The target is a DUF2336 domain-containing protein from Alphaproteobacteria.

Target sequence: MLLGDLIARFDDEAVASETLLRLGDLRLVAAMRAGAEETGLTLGAYARVIIRHYADTAPDDEWTQLMGLLSRAEDPGAACLMRAFAYTLAEEPKEAR

Starting nanobody, numbered sequentially along the chain: EVQLVESGGGVVQPGGSLRLSCAASGFTISDYSMAWYRQAAGIERELIASIFRSGLIIYVDSVKGRFTISRDNSENTMYLQMNSLRAEDTGLYYCARREGLFAPYTYWGQGTLVTVSS

This is the structural model for those sequences.
Amino acid sequence: MLLGDLIARFDDEAVASETLLRLGDLRLVAAMRAGAEETGLTLGAYARVIIRHYADTAPDDEWTQLMGLLSRAEDPGAACLMRAFAYTLAEEPKEAR
Amino acid sequence: EVQLVESGGGVVQPGGSLRLSCAASGFTISDYSMAWYRQAAGIERELIASIFRSGLIIYVDSVKGRFTISRDNSENTMYLQMNSLRAEDTGLYYCARREGLFAPYTYWGQGTLVTVSS
């Protein structure tokens, strides 16, 4: 429900750009823009693909973390987007021990 | 040592199909974001398809509906199924592994040549 509302927001590229900039994580925003440009997608389309993937695949412990973030956030929509993008775009290798 | 070895390239007629393989060693492919790139003569290397560590797959428009990226974790191999090939698909195809957000792809194979000609 919340993610569906956020996905609809990205139909308008000006709204998408403003929404992403309000997140305040310039490295993440730059990564989003670079990825969209490299793939030939609009920024809005790229964001929607990422958010849809997050909604479809995030495990239970991720949802628990998300709910905690949203309960503390001044802007729950921005917090949700931040988390979805960080989760989906994170490229941290697992350490082999 | 990390290695990526591409194979499966060849000469095909327009409309034909090829499946490229990227055999990985020295790491587990599901732990990293990976991609296929191609380089035609006189053009910079360009992204074709990405598969993120999260499982997200993204294609560039010129190959959507014709190419399919996948990986087989049991064989530690990434694939690119290429259907409905066109002359413009001719080029050297590389697989690559990304180290992190904003990081350039750090490991590349030697490439496999695809030639689409009538």

All structures and binding changes described here were computed, not measured.

## Variant 1: G100S/F102Y

The CDR3 pair G100S/F102Y was predicted to improve binding and became the working design. Phe102 had rested against target Arg27 and Ala31, whereas Tyr102 met Arg27, Leu28 and Glu91. Ser100, like the glycine, only grazed target Glu91. The tyrosine's longer, polar reach may have outweighed the loss of hydrogen bonds from CDR2, but neither edit was tested alone.

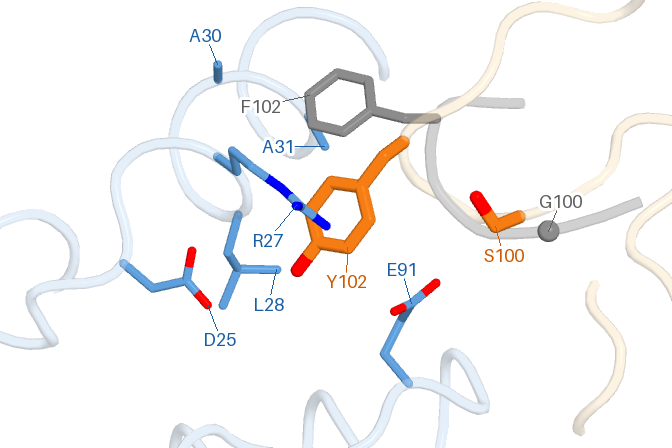
G100S/F102Y near target Arg27, Leu28, Ala31 and Glu91, with old side chains gray, new ones orange and target residues blue. Only one of the repeated predictions is pictured each time, with dashes for its possible hydrogen bonds; the discussion ignores those that don't recur across predictions.

## Variant 2: D31N

D31N, in CDR1, was predicted to be harmless but no help, and was not kept. Asp31 had no stable contact, and the neutral amide merely brushed target Glu91, apparently too little to matter.

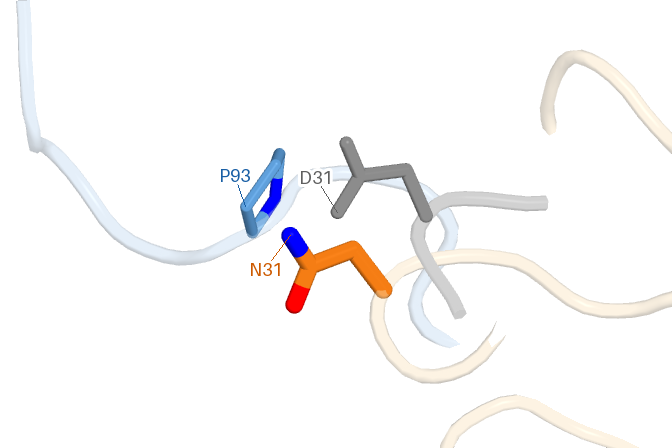
D31N beside target Pro93.

## Variant 3: L56K

With L56K in CDR2, the nanobody was far less likely to bind, by the model. Leu56 had nestled among target Val49, Ile50, His53 and Thr88, and with lysine no reliable complex emerged. Burying a charge in this largely nonpolar patch was probably too costly.

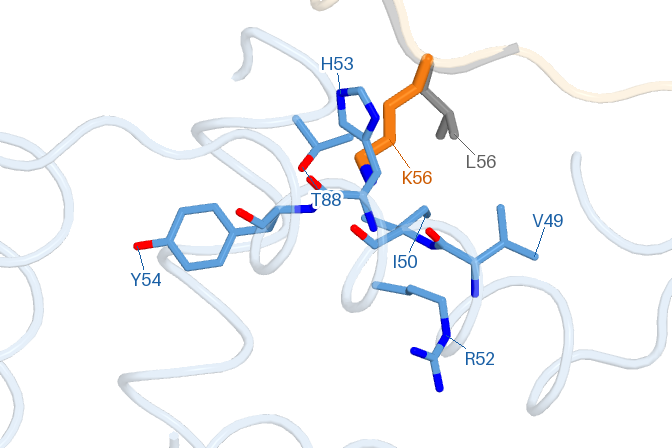
L56K overlaid on the earlier pose, among target Val49, Ile50, His53 and Thr88.

## Variant 4: F52V/S54H/L56S/Y102I

F52V/S54H/L56S/Y102I underperformed badly in silico. It removed the binder's aromatic rings from target Leu89 and Arg27, shortened Leu56, and replaced Ser54, which had hydrogen-bonded to target His53 and Thr88. The binder could not be placed with confidence, and no single edit can be blamed.

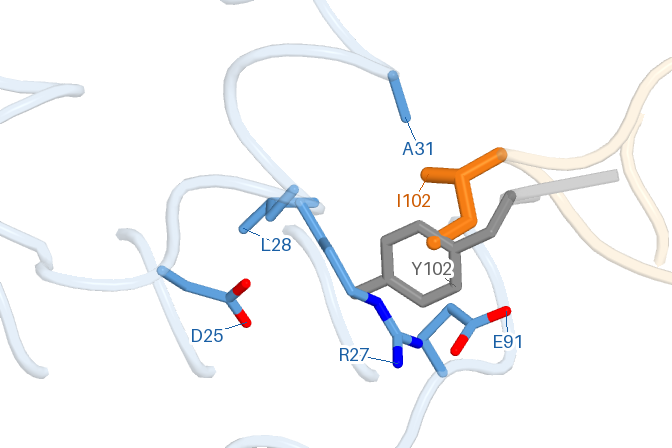
Y102I overlaid on the earlier pose, near target Arg27, Leu28 and Glu91.

## Variant 5: R53F/G55W

R53F/G55W was predicted to impair binding severely. In CDR2, Arg53 had leaned on target Ala90, and Gly55 had skimmed target His53. Two bulky rings may have crowded or distorted the loop, though there was no trustworthy structure to show it.

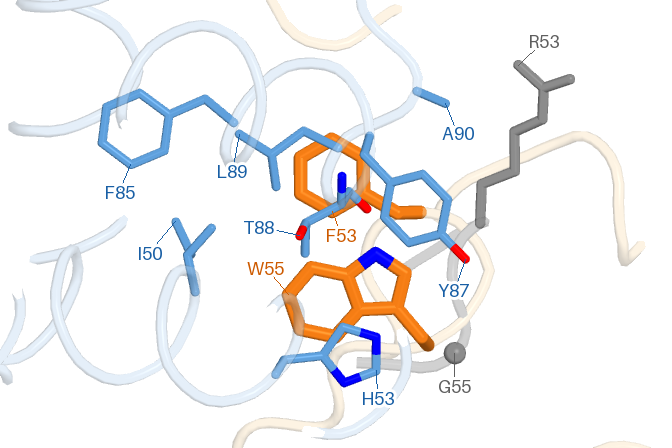
R53F/G55W overlaid on the earlier pose, near target His53, Tyr87 and Ala90.

## Variant 6: S54V

S54V was predicted to boost binding and was carried forward. Valine gave up serine's hydrogen bonds to target His53 and the Thr88 backbone, and instead fitted against His53, Tyr87 and Thr88. Binder Ser33 and Arg53 gained hydrogen bonds to target Glu91 and the Ala90 backbone, respectively, while binder Leu56 left target Thr88. This ring-lined site seems to reward a small hydrophobic group over a hydroxyl.

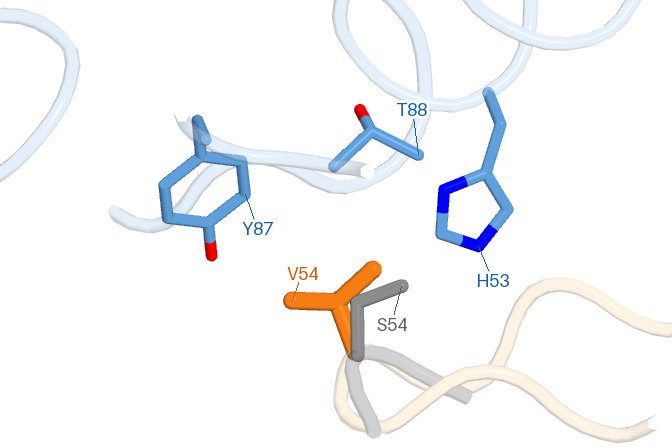
S54V among target His53, Tyr87 and Thr88.

## Variant 7: D31R/F52N

D31R/F52N underperformed the working design in silico. Arg31 only grazed target Glu92, despite their opposite charges. Asn52 exchanged phenylalanine's contact with target Leu89 for a hydrogen bond to the Thr88 backbone. Binder Tyr37 and Leu56 lost hold of target Glu38 and Val49, respectively, and a new salt bridge from binder Arg98 to Glu38 apparently did not compensate.

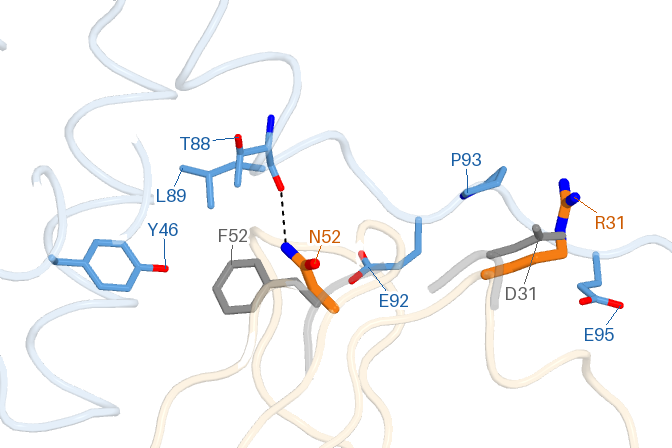
D31R/F52N near target Thr88, Leu89 and Glu92.

## Variant 8: D31L/S100Y

D31L/S100Y was predicted to diminish binding. Leu31 hardly reached target Glu92. Tyr100 settled against target Glu91, but binder Ser33 lost its hydrogen bonds to that glutamate, so the ring may have displaced a better partner.

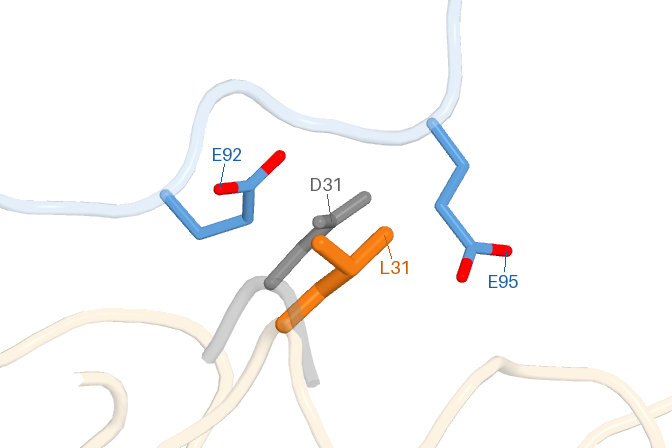
D31L near target Glu92 and Glu95.

## Variant 9: D31H/Y32Q/G55Q/Y102D

By the model, D31H/Y32Q/G55Q/Y102D made binding much less likely, and it gave no dependable pose. Of the replaced residues, only Tyr102 had made substantial contact, with target Arg27 and Ala31. Loss of that ring may have contributed, as may changes in the shapes of CDR1 and CDR2.

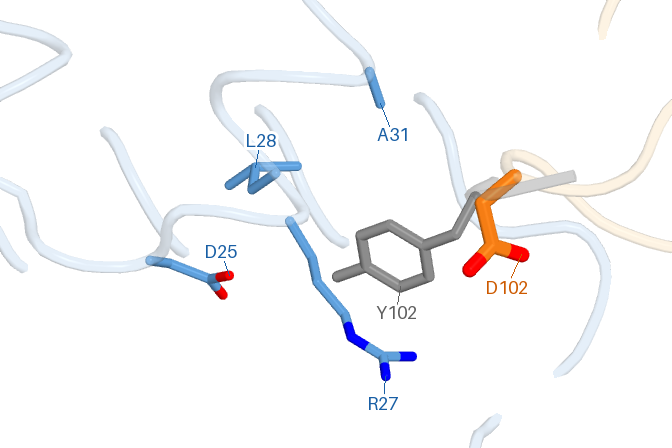
Y102D near target Asp25, Arg27 and Ala31.

## Variant 10: V54S/Y102F

Restoring two starting residues with V54S/Y102F was predicted to be harmful. Ser54 regained its hydrogen bond to the target's Thr88 backbone but lacked valine's packing against His53 and Tyr87. Phe102 kept target Arg27 and Ala31 and added Leu28. Given variant 6, losing the valine is the likelier cause.

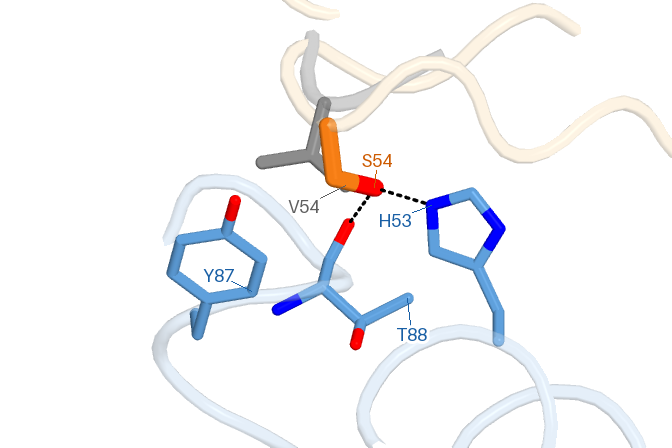
V54S among target His53, Tyr87 and Thr88.

## Variant 11: S33D/Y102R

S33D/Y102R was predicted to diminish binding sharply, leaving the pose uncertain. Binder Ser33 had hydrogen-bonded to target Glu91, and Tyr102 had lain against target Arg27. Each edit would put a charge beside a like charge, making repulsion a plausible explanation.

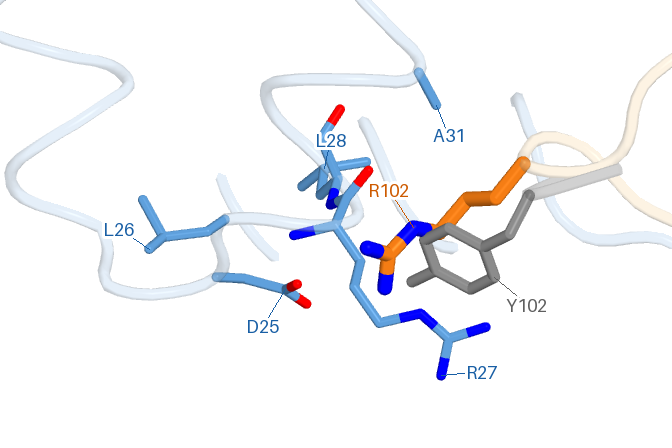
Y102R overlaid on the earlier pose, near target Arg27, Leu28 and Ala31.

## Variant 12: D31N/Y102S

D31N/Y102S outperformed the working design in silico and replaced it. Where Asp31 had made only glancing contact, Asn31 hydrogen-bonded to target Glu95 and, backbone to backbone, to Glu92. Binder Phe27 and Thr28 also engaged Glu95, and binder Arg98 formed a salt bridge with target Glu38. Ser102 surrendered the ring's packing against target Arg27 and Ala31. Since D31N alone had made no difference earlier, any benefit from it may depend on Ser102 or Val54.

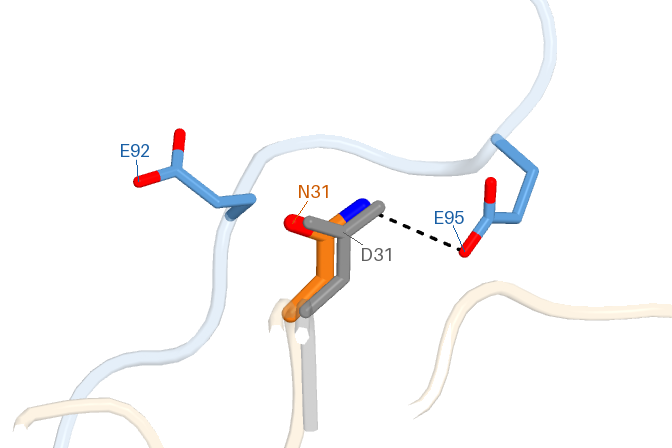
D31N near target Glu92 and Glu95.

## Variant 13: F27T

F27T, in CDR1, was predicted to impair binding. Threonine hydrogen-bonded to target Glu95, against which phenylalanine had packed, but binder Asn31, Tyr37 and Arg53 lost hydrogen bonds to target Glu92, Glu38 and Tyr87, respectively. The ring may have braced CDR1 in a shape that supported the wider interface.

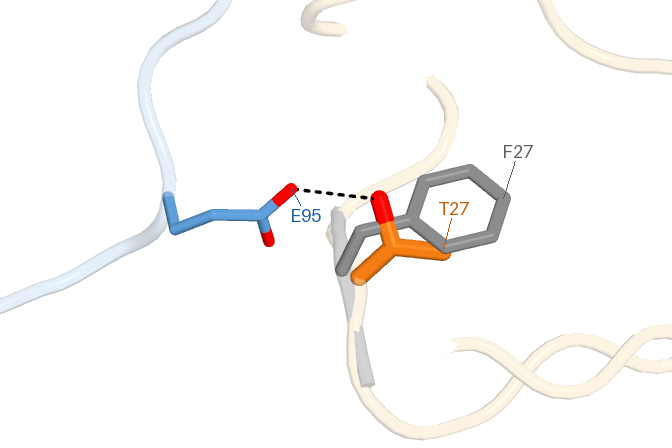
F27T beside target Glu95, with the old binder overlaid on the new pose.

## Variant 14: N31D/V54N/L56F/S100G

N31D/V54N/L56F/S100G was predicted to be very harmful, and no convincing complex formed. It returned an acid to the vicinity of target Glu92 and Glu95 and removed the serine lying against Glu91. It also made binder position 54 polar and position 56 bulkier, which could have spoiled the fit around target His53.

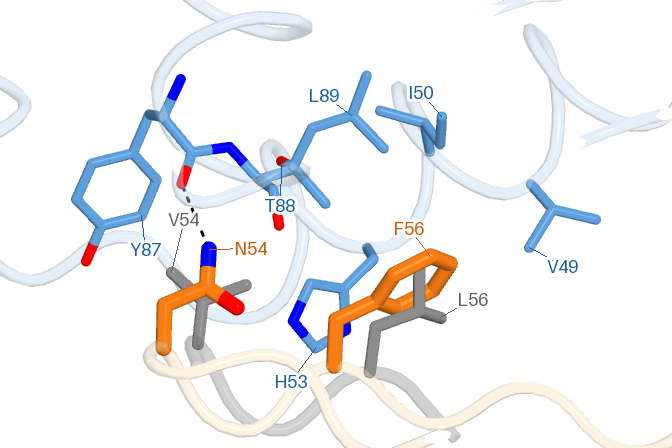
V54N/L56F near target Val49, Ile50, His53 and Tyr87.

## Variant 15: Y32D/F52Q/G55R/L56V

In silico, Y32D/F52Q/G55R/L56V underperformed by a wide margin, with no reliable placement. Tyr32 had touched target Glu95, an unfavorable neighbor for aspartate. Phe52 had covered target Tyr46, Thr88 and Leu89, and Leu56 had met target Val49, Ile50 and His53, so lost hydrophobic packing probably contributed too.

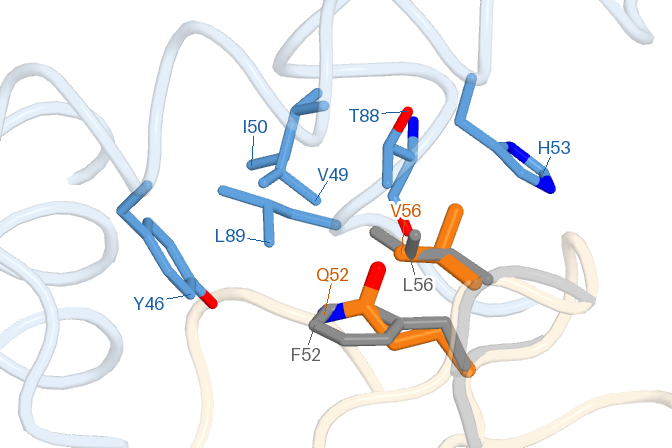
F52Q/L56V overlaid on the earlier pose, near target Tyr46, Val49, His53 and Leu89.

## Variant 16: N31Y/L101G/S102Y/T106D

N31Y/L101G/S102Y/T106D was more likely to bind, by the model, and became the working design. Tyr31 stayed against target Glu92, reached Arg97 and hydrogen-bonded to the Ala96 backbone, while binder residues 27, 28 and 31 released target Glu95. Gly101 replaced leucine's packing against target Leu89 with a hydrogen bond between their backbones. Tyr102 spread across target Arg27, Leu28, Ala31, Leu89 and Ala90, perhaps using room the leucine had vacated. Asp106, like the threonine, made no lasting contact, so contacts reveal no role for it. The gain cannot be assigned to any one edit.

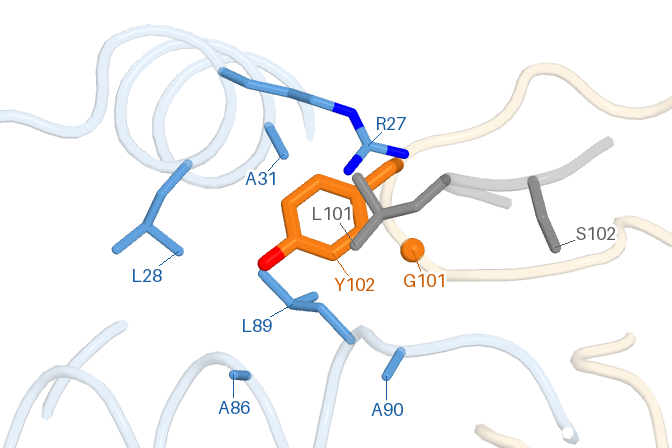
L101G/S102Y near target Arg27, Leu28, Leu89 and Ala90, with the old binder overlaid on the new pose.

## Variant 17: L56V/S100Y

L56V/S100Y was predicted to impair binding greatly, and the pose became unreliable. Valine may be too short to fill leucine's place among target Val49, Ile50 and His53, and tyrosine too large for serine's place against target Ala90 and Glu91. Both edits had appeared in earlier unsuccessful variants, though never alone.

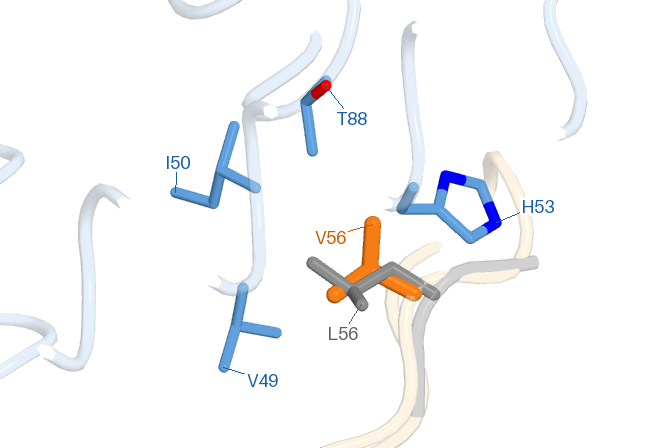
L56V among target Val49, Ile50, His53 and Thr88.

## What the predictions favor

The best design was variant 16, predicted to be far more likely to bind than the starting nanobody, from which it differed by D31Y/S54V/G100S/L101G/F102Y/T106D.

Final sequence: EVQLVESGGGVVQPGGSLRLSCAASGFTISYYSMAWYRQAAGIERELIASIFRVGLIIYVDSVKGRFTISRDNSENTMYLQMNSLRAEDTGLYYCARRESGYAPYDYWGQGTLVTVSS

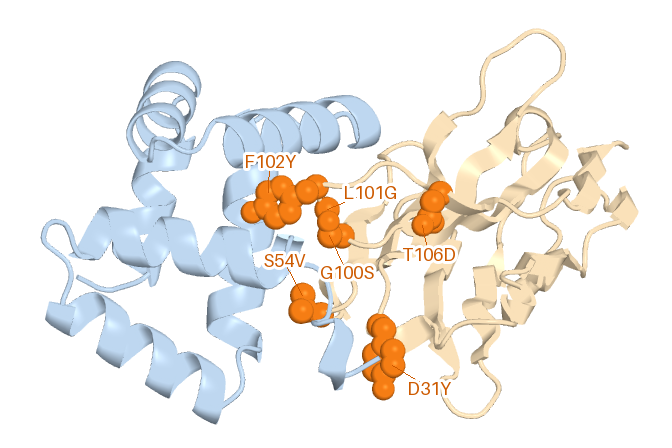
The final complex, with the target pale blue, the binder pale orange and side chains that differ from the start as orange spheres.

The predictions favor a hydrophobic CDR2 against the target's helices: Leu56 on target Val49, Ile50 and His53, a compact Val54 on target Tyr87 and Thr88, and Phe52 and Ile58 alongside. The binder's framework residues Tyr37, Leu47 and Val60 extend this surface to target Glu38 and Thr39.

In CDR3, they favor small residues at 100 and 101 combined with a tyrosine at 102 that spans target Arg27 and Leu89, although Ser102 served in another context. In CDR1, they favor keeping Phe27 and placing an uncharged hydrogen-bonding residue, tyrosine or asparagine, at 31 near target Glu92.

They argue most strongly against replacing binder Leu56, since every variant that did so fared far worse. On weaker evidence from combined edits, they also disfavor replacing binder Phe52 or Gly55, acids at 32 or 33, a bulky ring at 100 and either charge at 102. At binder positions 27 and 54, nonpolar packing was preferred to a hydrogen-bonding hydroxyl.